Q: A tryptophan sits among arginines on a helical face of the target, a DUF3560 domain-containing protein from an unclassified Deinococcus. What suits such a site?

Target sequence: NMRKAVEEDKLADYWRGRALGAERRARQKSDPGVVRRRIGRLQEQLRVHERTLAQAPDNRYAQRWHEHLTLRIAFEEGRLASLNPEPFAPLTAYQKGDVVVHKRYGKCQVISVGRVNLKIRQLEGPTRGWEWAAPPHEVKPWTEPQPQPE

Starting minibinder, 74 residues: SKEEYRELADELLDYQISSDLDDDERDVLQELTFDIGQGKGDVRQKMKDAIEFLEAQGNPAADEIIAELKRALS

The predicted pose of the binder on its target:
């Protein structure tokens, strides 16, 4: 179908505003944290469709969305790998009671290990005692400081 | 209806795959499309919010998507 022509003067003003936004968006695309959070959201959606397919394997809607999500997750994982992010321990490396270091909030204790996140409680600082769900890429195993040598 | 929402979700997926969208636009559409297909939450309000976001981005590749969403809301 043919579309009516868009007014040229309004397009010129529009593109000027868009150029400023495009630069900001390009910087966000390079951030490994943004890509990791995107992958997490996609994986949550994938699990919903996997459950549907387990109960109804011939559901064509769920089959298509499962394929789409699988392909997009693979693409984003490749992008994340190309950004060469700092490695992190998987969820299976943690158990209730472990002490971890959160990159923003410092020393925390693992309250429980979920399917995609750790529930952790801050041990120090102004918000001591606060609990929240943190992805595993935001924490590291805590190592007791070595005694001062010499 | 649920079948109409599933058909819309499939159509939006086709647009996502074939359109030159940036990552923020794709993320918004991905979440909207999932919610439409599951019938999750206030789908009509989510469609309105997505239209507002996409219009603010001004990417011509989103024009057909915006038109489709507006048609579904009418």
């Amino acid at each position: 179908n043919m579309r009516k022509a868009v007014e040229e003067d309004k397009l010129a003003d529009y593109w000027r505003g868009r150029a400023l936004g495009a630069e900001r968006r390009a910087r966000q695309k390079s951030d490994p944290g943004v890509v990791r959070r995107r992958i997490g959201r996609l994986q949550e959606q994938l699990r919903v469709h996997e459950r549907t397919l387990a109960q109804a394997p011939d559901n064509r809607y769920a089959q298509r969305w499962h394929e789409h999500l699988t392909l997009r997750i693979a693409f984003e994982e490749g992008r994340l790998a190309s950004l060469n992010p700092e490695p992190f321990a998987p969820l299976t490396a943690y158990q209730k009671g472990d002490v971890v270091v959160h990159k923003r909030y410092g020393k925390c204790q693992v309250i429980s290990v979920g399917r995609v996140n750790l529930k952790i409680r801050q041990l120090e600082g102004p918000t001591r005692g606060w609990e929240w769900a943190a992805p595993p890429h935001e924490v590291k195993p805590w190592t007791e400081p070595q005694p001062q040598p010499e | 209806s649920k079948e109409e929402y599933r058909e819309l979700a499939d159509e939006l997926l086709d647009y996502q795959i074939s359109s030159d969208l940036d990552d923020d636009e794709r993320d918004v559409l991905q979440e909207l499309t999932f919610d439409i297909g599951q019938g999750k939450g206030d789908v009509r309000q989510k469609m309105k919010d997505a239209i507002e976001f996409l219009e603010a981005q001004g990417n011509p590749a989103a024009d057909e998507i915006i038109a489709e969403l507006k048609r579904a809301l009418s």

A: Mutating the binder gives clues. Each variant is compared with the reference, the best design so far. All structures and binding effects here are computed, not measured.

Q: True or false: tyrosine in place of Gly37 loosens predicted binding.

A: True, by a wide margin. Gly37, in helix 2, only grazes target Tyr61, and the variant has no reliable pose. There may be no room for a ring.

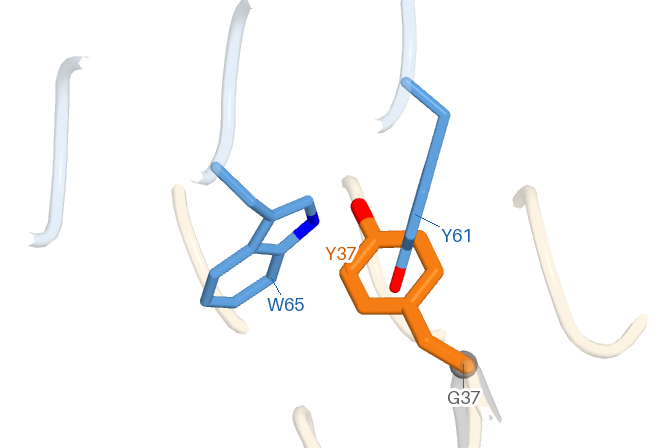
Tyrosine in place of Gly37 near target Tyr61 and Trp65, with the old residue gray, the new orange and the target's blue. Throughout, dashed lines are the polar contacts of just the one model drawn; a bond that most other predictions lack is treated as absent in the text.

Q: What is the expected effect of tryptophan in place of Ala9 and methionine in place of Gly58?

A: Binding is expected to fall sharply. Ala9, in helix 1, rests against target Tyr61, while loop residue Gly58 has no lasting contact. The variant cannot be placed confidently. Crowding at position 9 is plausible, but neither mutation is isolated.

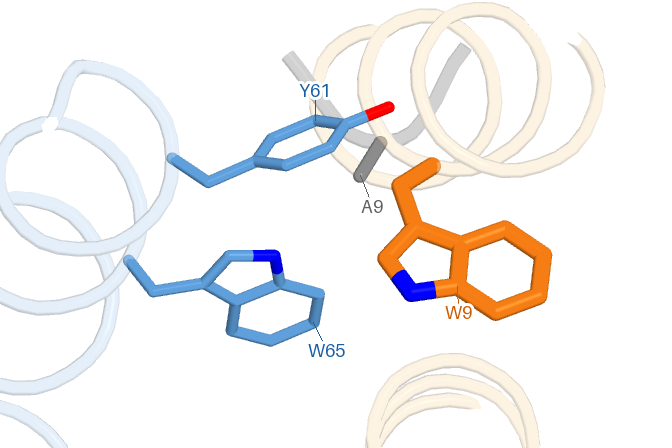
Tryptophan in place of Ala9, with target Tyr61 and Trp65.

Q: Does the binder hold tighter with tryptophan in place of Leu13 and tyrosine in place of Arg26?

A: Seemingly not; its predicted grip loosens greatly. Leu13, in helix 1, nestles against target Arg64, Trp65 and His68, and Arg26, in helix 2, against target Arg72. No convincing pose remains, perhaps because one or both rings fit poorly.

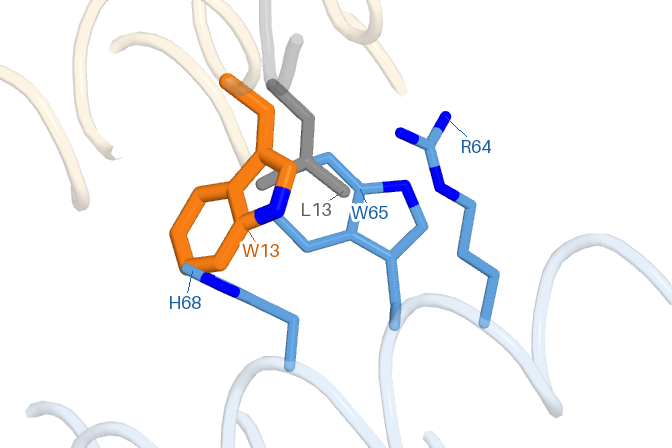
Tryptophan in place of Leu13, with target Arg64, Trp65 and His68.

Q: Does tyrosine in place of Phe34 weaken or strengthen binding?

A: It greatly weakens predicted binding. Phe34, in helix 2, lies against target Gln45, Val48 and His49. One added hydroxyl leaves no dependable pose, possibly because a polar group is costly to bury there.

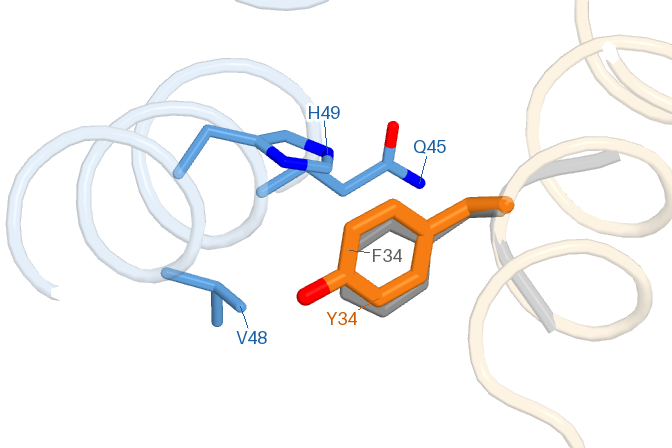
Tyrosine in place of Phe34, with target Gln45, Val48 and His49.

Q: True or false: binding is looser with glycine in place of Asp14, isoleucine in place of Gln38 and serine in place of Gln57.

A: True, it is predicted to be looser. Target Arg64 loses its salt bridge to binder Asp14 and a backbone hydrogen bond with binder Asp10. Position 38 still only brushes the target, and 57 makes no stable contact. The lost bonds may matter, as may glycine destabilizing helix 1.

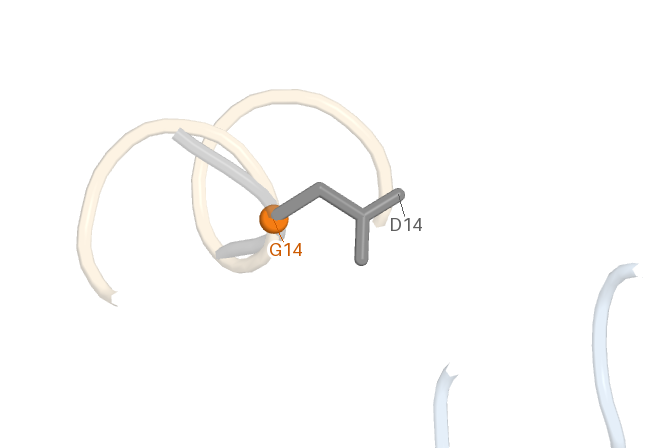
Glycine in place of Asp14, with no target residue near enough to draw.

Q: What should follow from tyrosine in place of Asp10, glutamine in place of Asp14 and phenylalanine in place of Gly58?

A: Much weaker binding is expected. Both aspartates pair with target Arg64 in the reference, and the variant has no trustworthy pose. Lost charge or added bulk could be responsible.

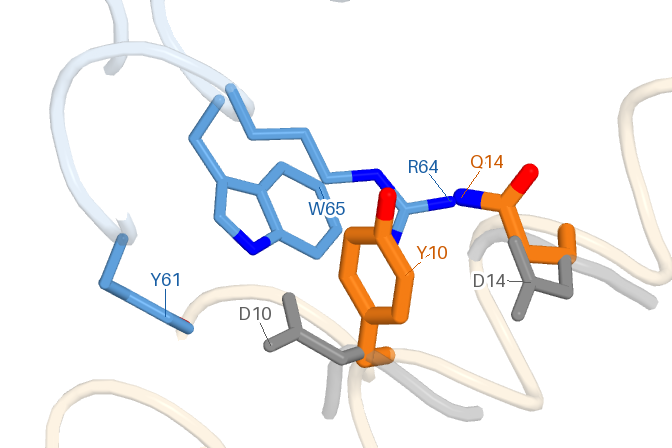
Tyrosine in place of Asp10 and glutamine in place of Asp14, with target Tyr61, Arg64 and Trp65.

Q: Does serine in place of Ala9 give a tighter hold?

A: Seemingly yes; predicted binding improves, and this becomes the reference. Serine keeps the packing against target Tyr61 and adds a hydrogen bond to it, suggesting that a small polar group fits. Binder Gln16 also gains a hydrogen bond to target Arg72, while binder Gln30 and Phe34 settle against target Trp65.

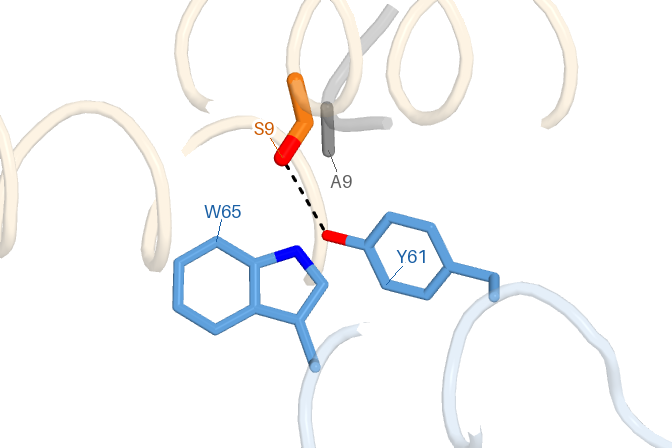
Serine in place of Ala9, with target Tyr61 and Trp65.

Q: Is binding weaker or stronger with aspartate in place of Gln30?

A: Far weaker, as modelled. From helix 2, Gln30 touches target Leu42 and Trp65 and hydrogen-bonds to target Gln45, His68 and Arg72. Aspartate makes only a salt bridge to that arginine, and several neighboring contacts vanish. It probably lacks the reach and the hydrogen-bond donor this network needs.

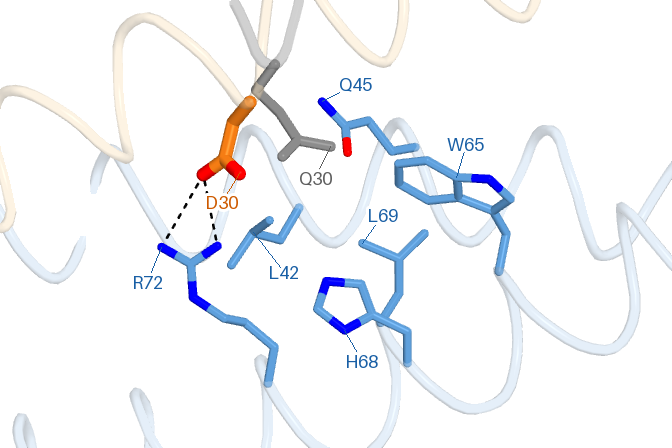
Aspartate in place of Gln30, with target Leu42, Gln45, His68 and Arg72.

Q: True or false: threonine in place of Asp22 loosens binding.

A: True, predicted binding drops steeply. This loop residue has no persistent target contact, yet the variant has no reliable pose. The contacts do not explain it.

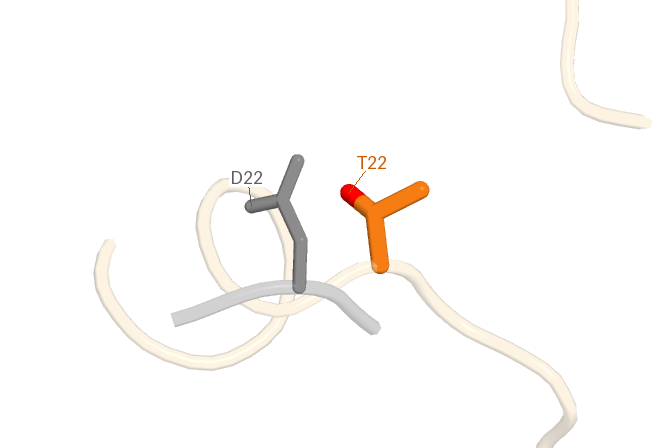
Threonine in place of Asp22, with no target residue near enough to draw.

Q: What is expected of glutamine in place of Arg6 and leucine in place of Asp10?

A: They are expected to enhance binding, and both join the reference. Both helix 1 positions still touch target Tyr61. Leu10 trades aspartate's bonds with target Arg64 for packing against it, though binder Leu13 loses that contact. Binder Ser9 and Asp24 gain hydrogen bonds to target Trp65 and Gln28, respectively. Nonpolar packing may help, as may removing an arginine near a positive surface.

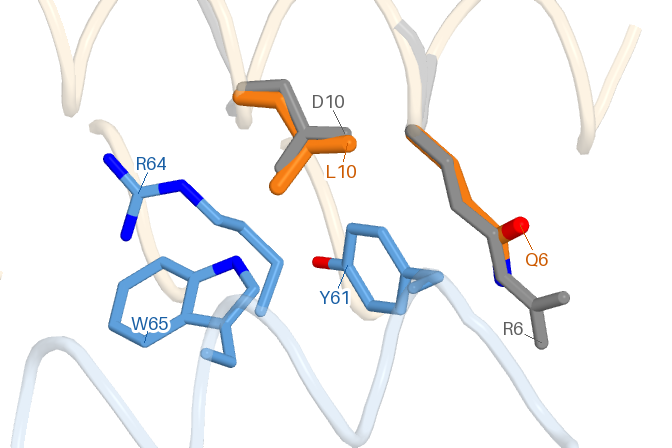
Leucine in place of Asp10 and glutamine in place of Arg6, with target Tyr61, Arg64 and Trp65.

Q: Does phenylalanine in place of Asp23 tighten the grip?

A: Seemingly not; the modelled grip is much looser. Asp23, in helix 2, forms a salt bridge with target Arg79, despite lying near target Glu76. The ring instead leans on target Phe75 and Arg79, and other contacts rearrange. Packing apparently cannot replace the charge pair.

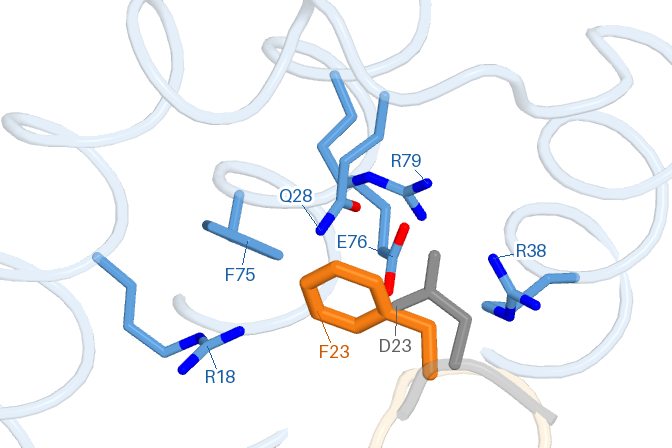
Phenylalanine in place of Asp23, with target Arg38, Phe75, Glu76 and Arg79.

Q: Do serine in place of Asp14, valine in place of Thr33 and tyrosine in place of Phe34 weaken or strengthen binding?

A: They weaken it, by prediction. Ser14 loses the salt bridge to target Arg64, Tyr34 lacks the contact with target Val48, and binder Ser9 lets go of target Tyr61. Val33 still meets target Trp65. Any of these losses could contribute.

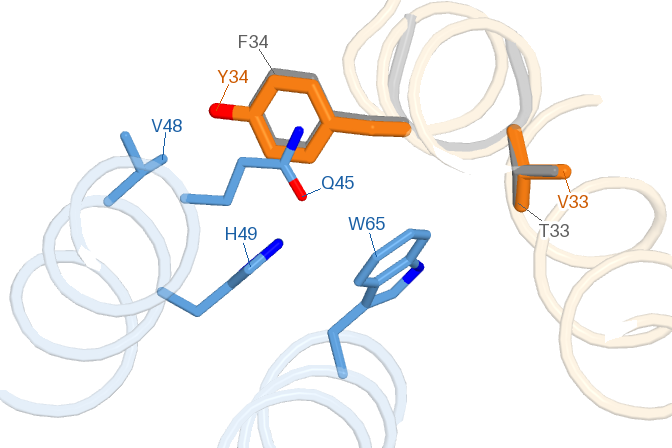
Tyrosine in place of Phe34 and valine in place of Thr33, with target Gln45, Val48, His49 and Trp65.

Q: True or false: glutamine in place of Glu31 loosens binding.

A: False; predicted binding is roughly equal, so the reference keeps Glu31. Either side chain hydrogen-bonds from helix 2 to target Gln45, a bond that needs no charge.

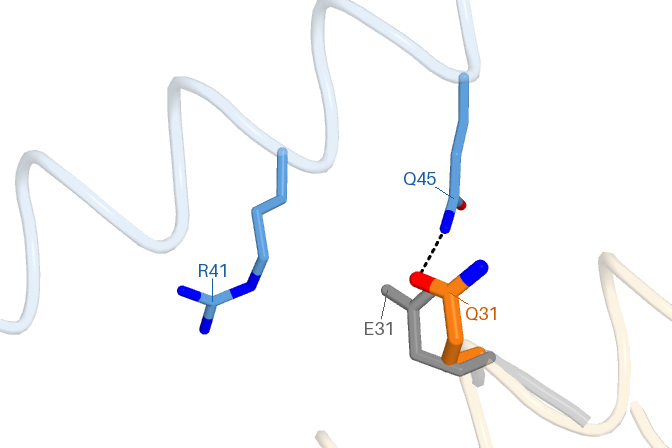
Glutamine in place of Glu31, with target Arg41 and Gln45.

Q: What is the expected effect of valine in place of Ile17, threonine in place of Asp22 and alanine in place of Thr33?

A: Stronger binding is expected, and all three enter the reference. Ile17 skims target Arg64 and His68, and valine only the latter. Ala33 still touches target Trp65, while Thr22 gives up a salt bridge that Asp22 by now makes with target Arg25.

The pose shifts, parting binder Asp23 from target Glu76 and binder Arg26 from target Arg72, although the hydrogen bond to target Gln28 goes too. Less like-charge repulsion may explain the gain. No single mutation earns the credit, and Thr22 alone fares badly in an earlier background.

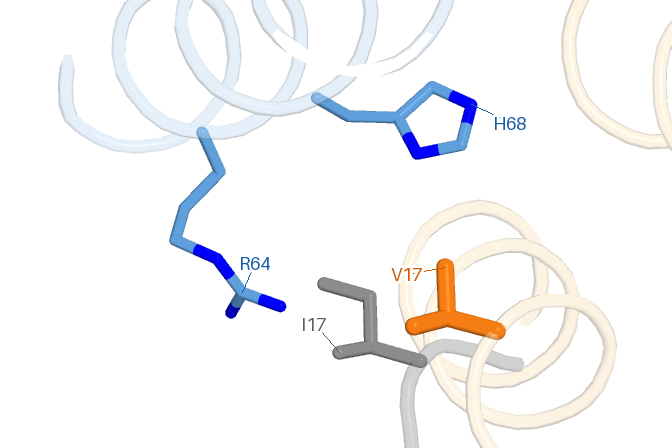
Valine in place of Ile17, with target Arg64 and His68.

Q: Is the hold tighter with histidine in place of Gln6, phenylalanine in place of Leu10 and threonine in place of Pro60?

A: Seemingly not; the computed hold is far looser. The binder adopts a different pose, with positions 6 and 10 leaving target Tyr61. His6 meets target Leu71, Phe75 and Tyr105, and Phe10 meets target His68, Arg72 and Phe75. Position 60, in helix 4, stays uninvolved. The rings may not suit the original site.

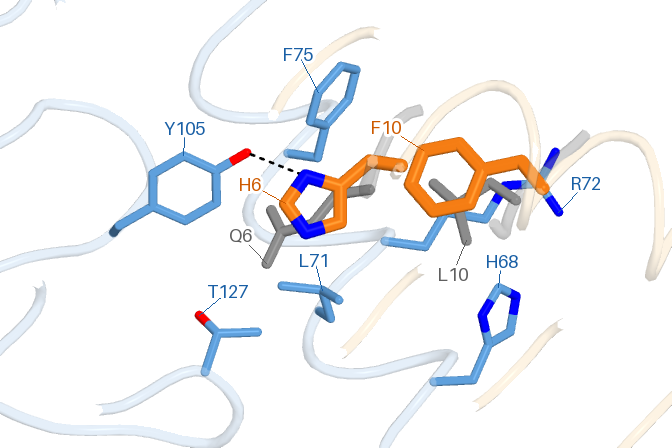
Phenylalanine in place of Leu10 and histidine in place of Gln6, with target His68, Leu71, Arg72, Phe75 and Tyr105.

Q: Does binding weaken or strengthen with glutamine in place of Leu13, alanine in place of Asp23 and asparagine in place of Glu31?

A: It is predicted to weaken greatly. Gln13 still lies against target Trp65 and His68, but is more polar. Ala23 loses the salt bridge to target Arg79. Asn31 hydrogen-bonds to target Arg41 and Gln45, without the salt bridge Glu31 now makes to that arginine. Lost charge pairing is a plausible contributor.

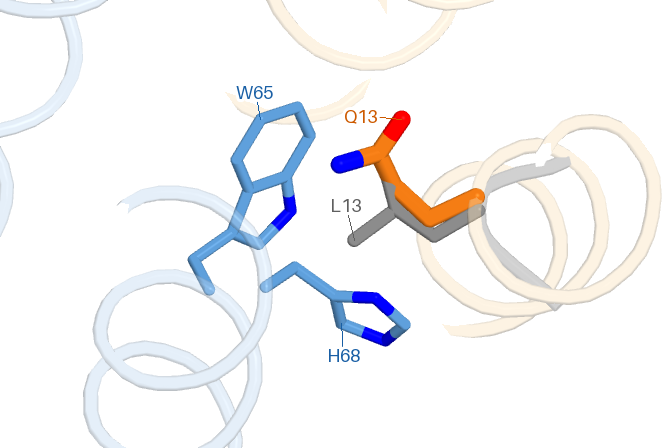
Glutamine in place of Leu13, with target Trp65 and His68.

Q: True or false: glutamate in place of Gln30 loosens binding.

A: True, predicted binding is far looser. Glutamate keeps a hydrogen bond to target His68 and pairs with target Arg72, but loses target Leu42 and Gln45. Binder Asp27 also leaves target Arg38 for target Arg18. Since glutamate matches glutamine in length, the amide itself seems to matter.

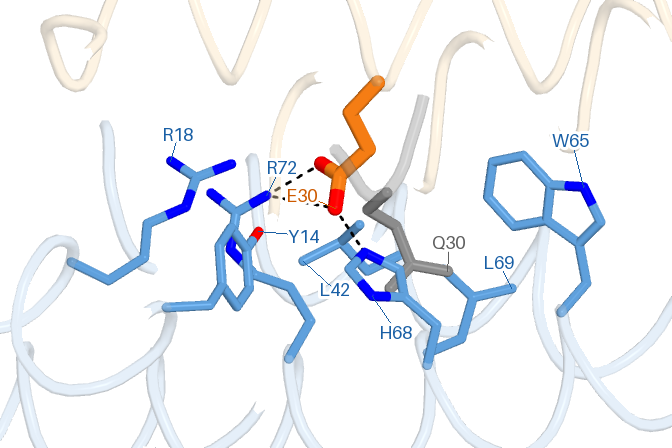
Glutamate in place of Gln30, with target Leu42, Trp65, His68 and Arg72.

Q: Which design is best overall?

A: The one carrying Gln6, Ser9, Leu10, Val17, Thr22 and Ala33. It is predicted to bind far better than the start, with a confidently modelled interface.

Its sequence: SKEEYQELSLELLDYQVSSDLTDDERDVLQELAFDIGQGKGDVRQKMKDAIEFLEAQGNPAADEIIAELKRALS

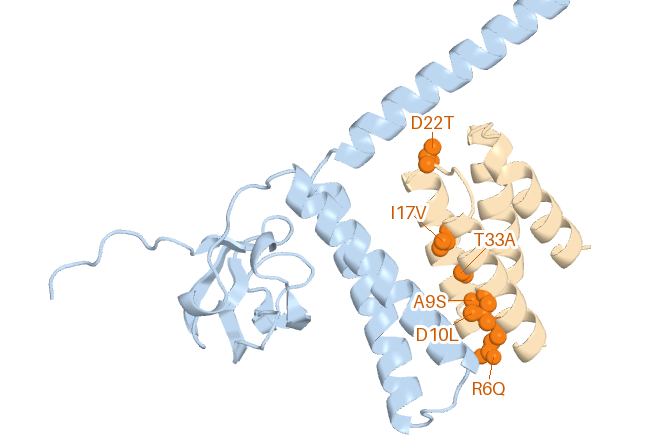
The final complex, with the target pale blue, the binder pale orange and side chains that differ from the start as orange spheres.

Q: What does this target want from a binder?

A: On helix 1, the predictions favor a small hydrogen-bonding serine at 9 and leucines at 10 and 13, covering target Tyr61, Arg64, Trp65 and His68. On helix 2, they favor a neutral glutamine at 30, linking target Gln45, His68 and Arg72, and phenylalanine at 34, against target Val48 and His49.

They also favor aspartates at 14 and 23, facing target Arg64 and Arg79. Binder Asp27 pairs with target Arg38 and Arg72, though no variant tests it, and position 31 accepts glutamate or glutamine.

They disfavor an acid at 30, despite the surrounding arginines, along with tyrosine at 34 or 37 and phenylalanine at 23. Aromatic rings at 6, 9, 10 and 13 also look best avoided, although that evidence comes only from combined mutations.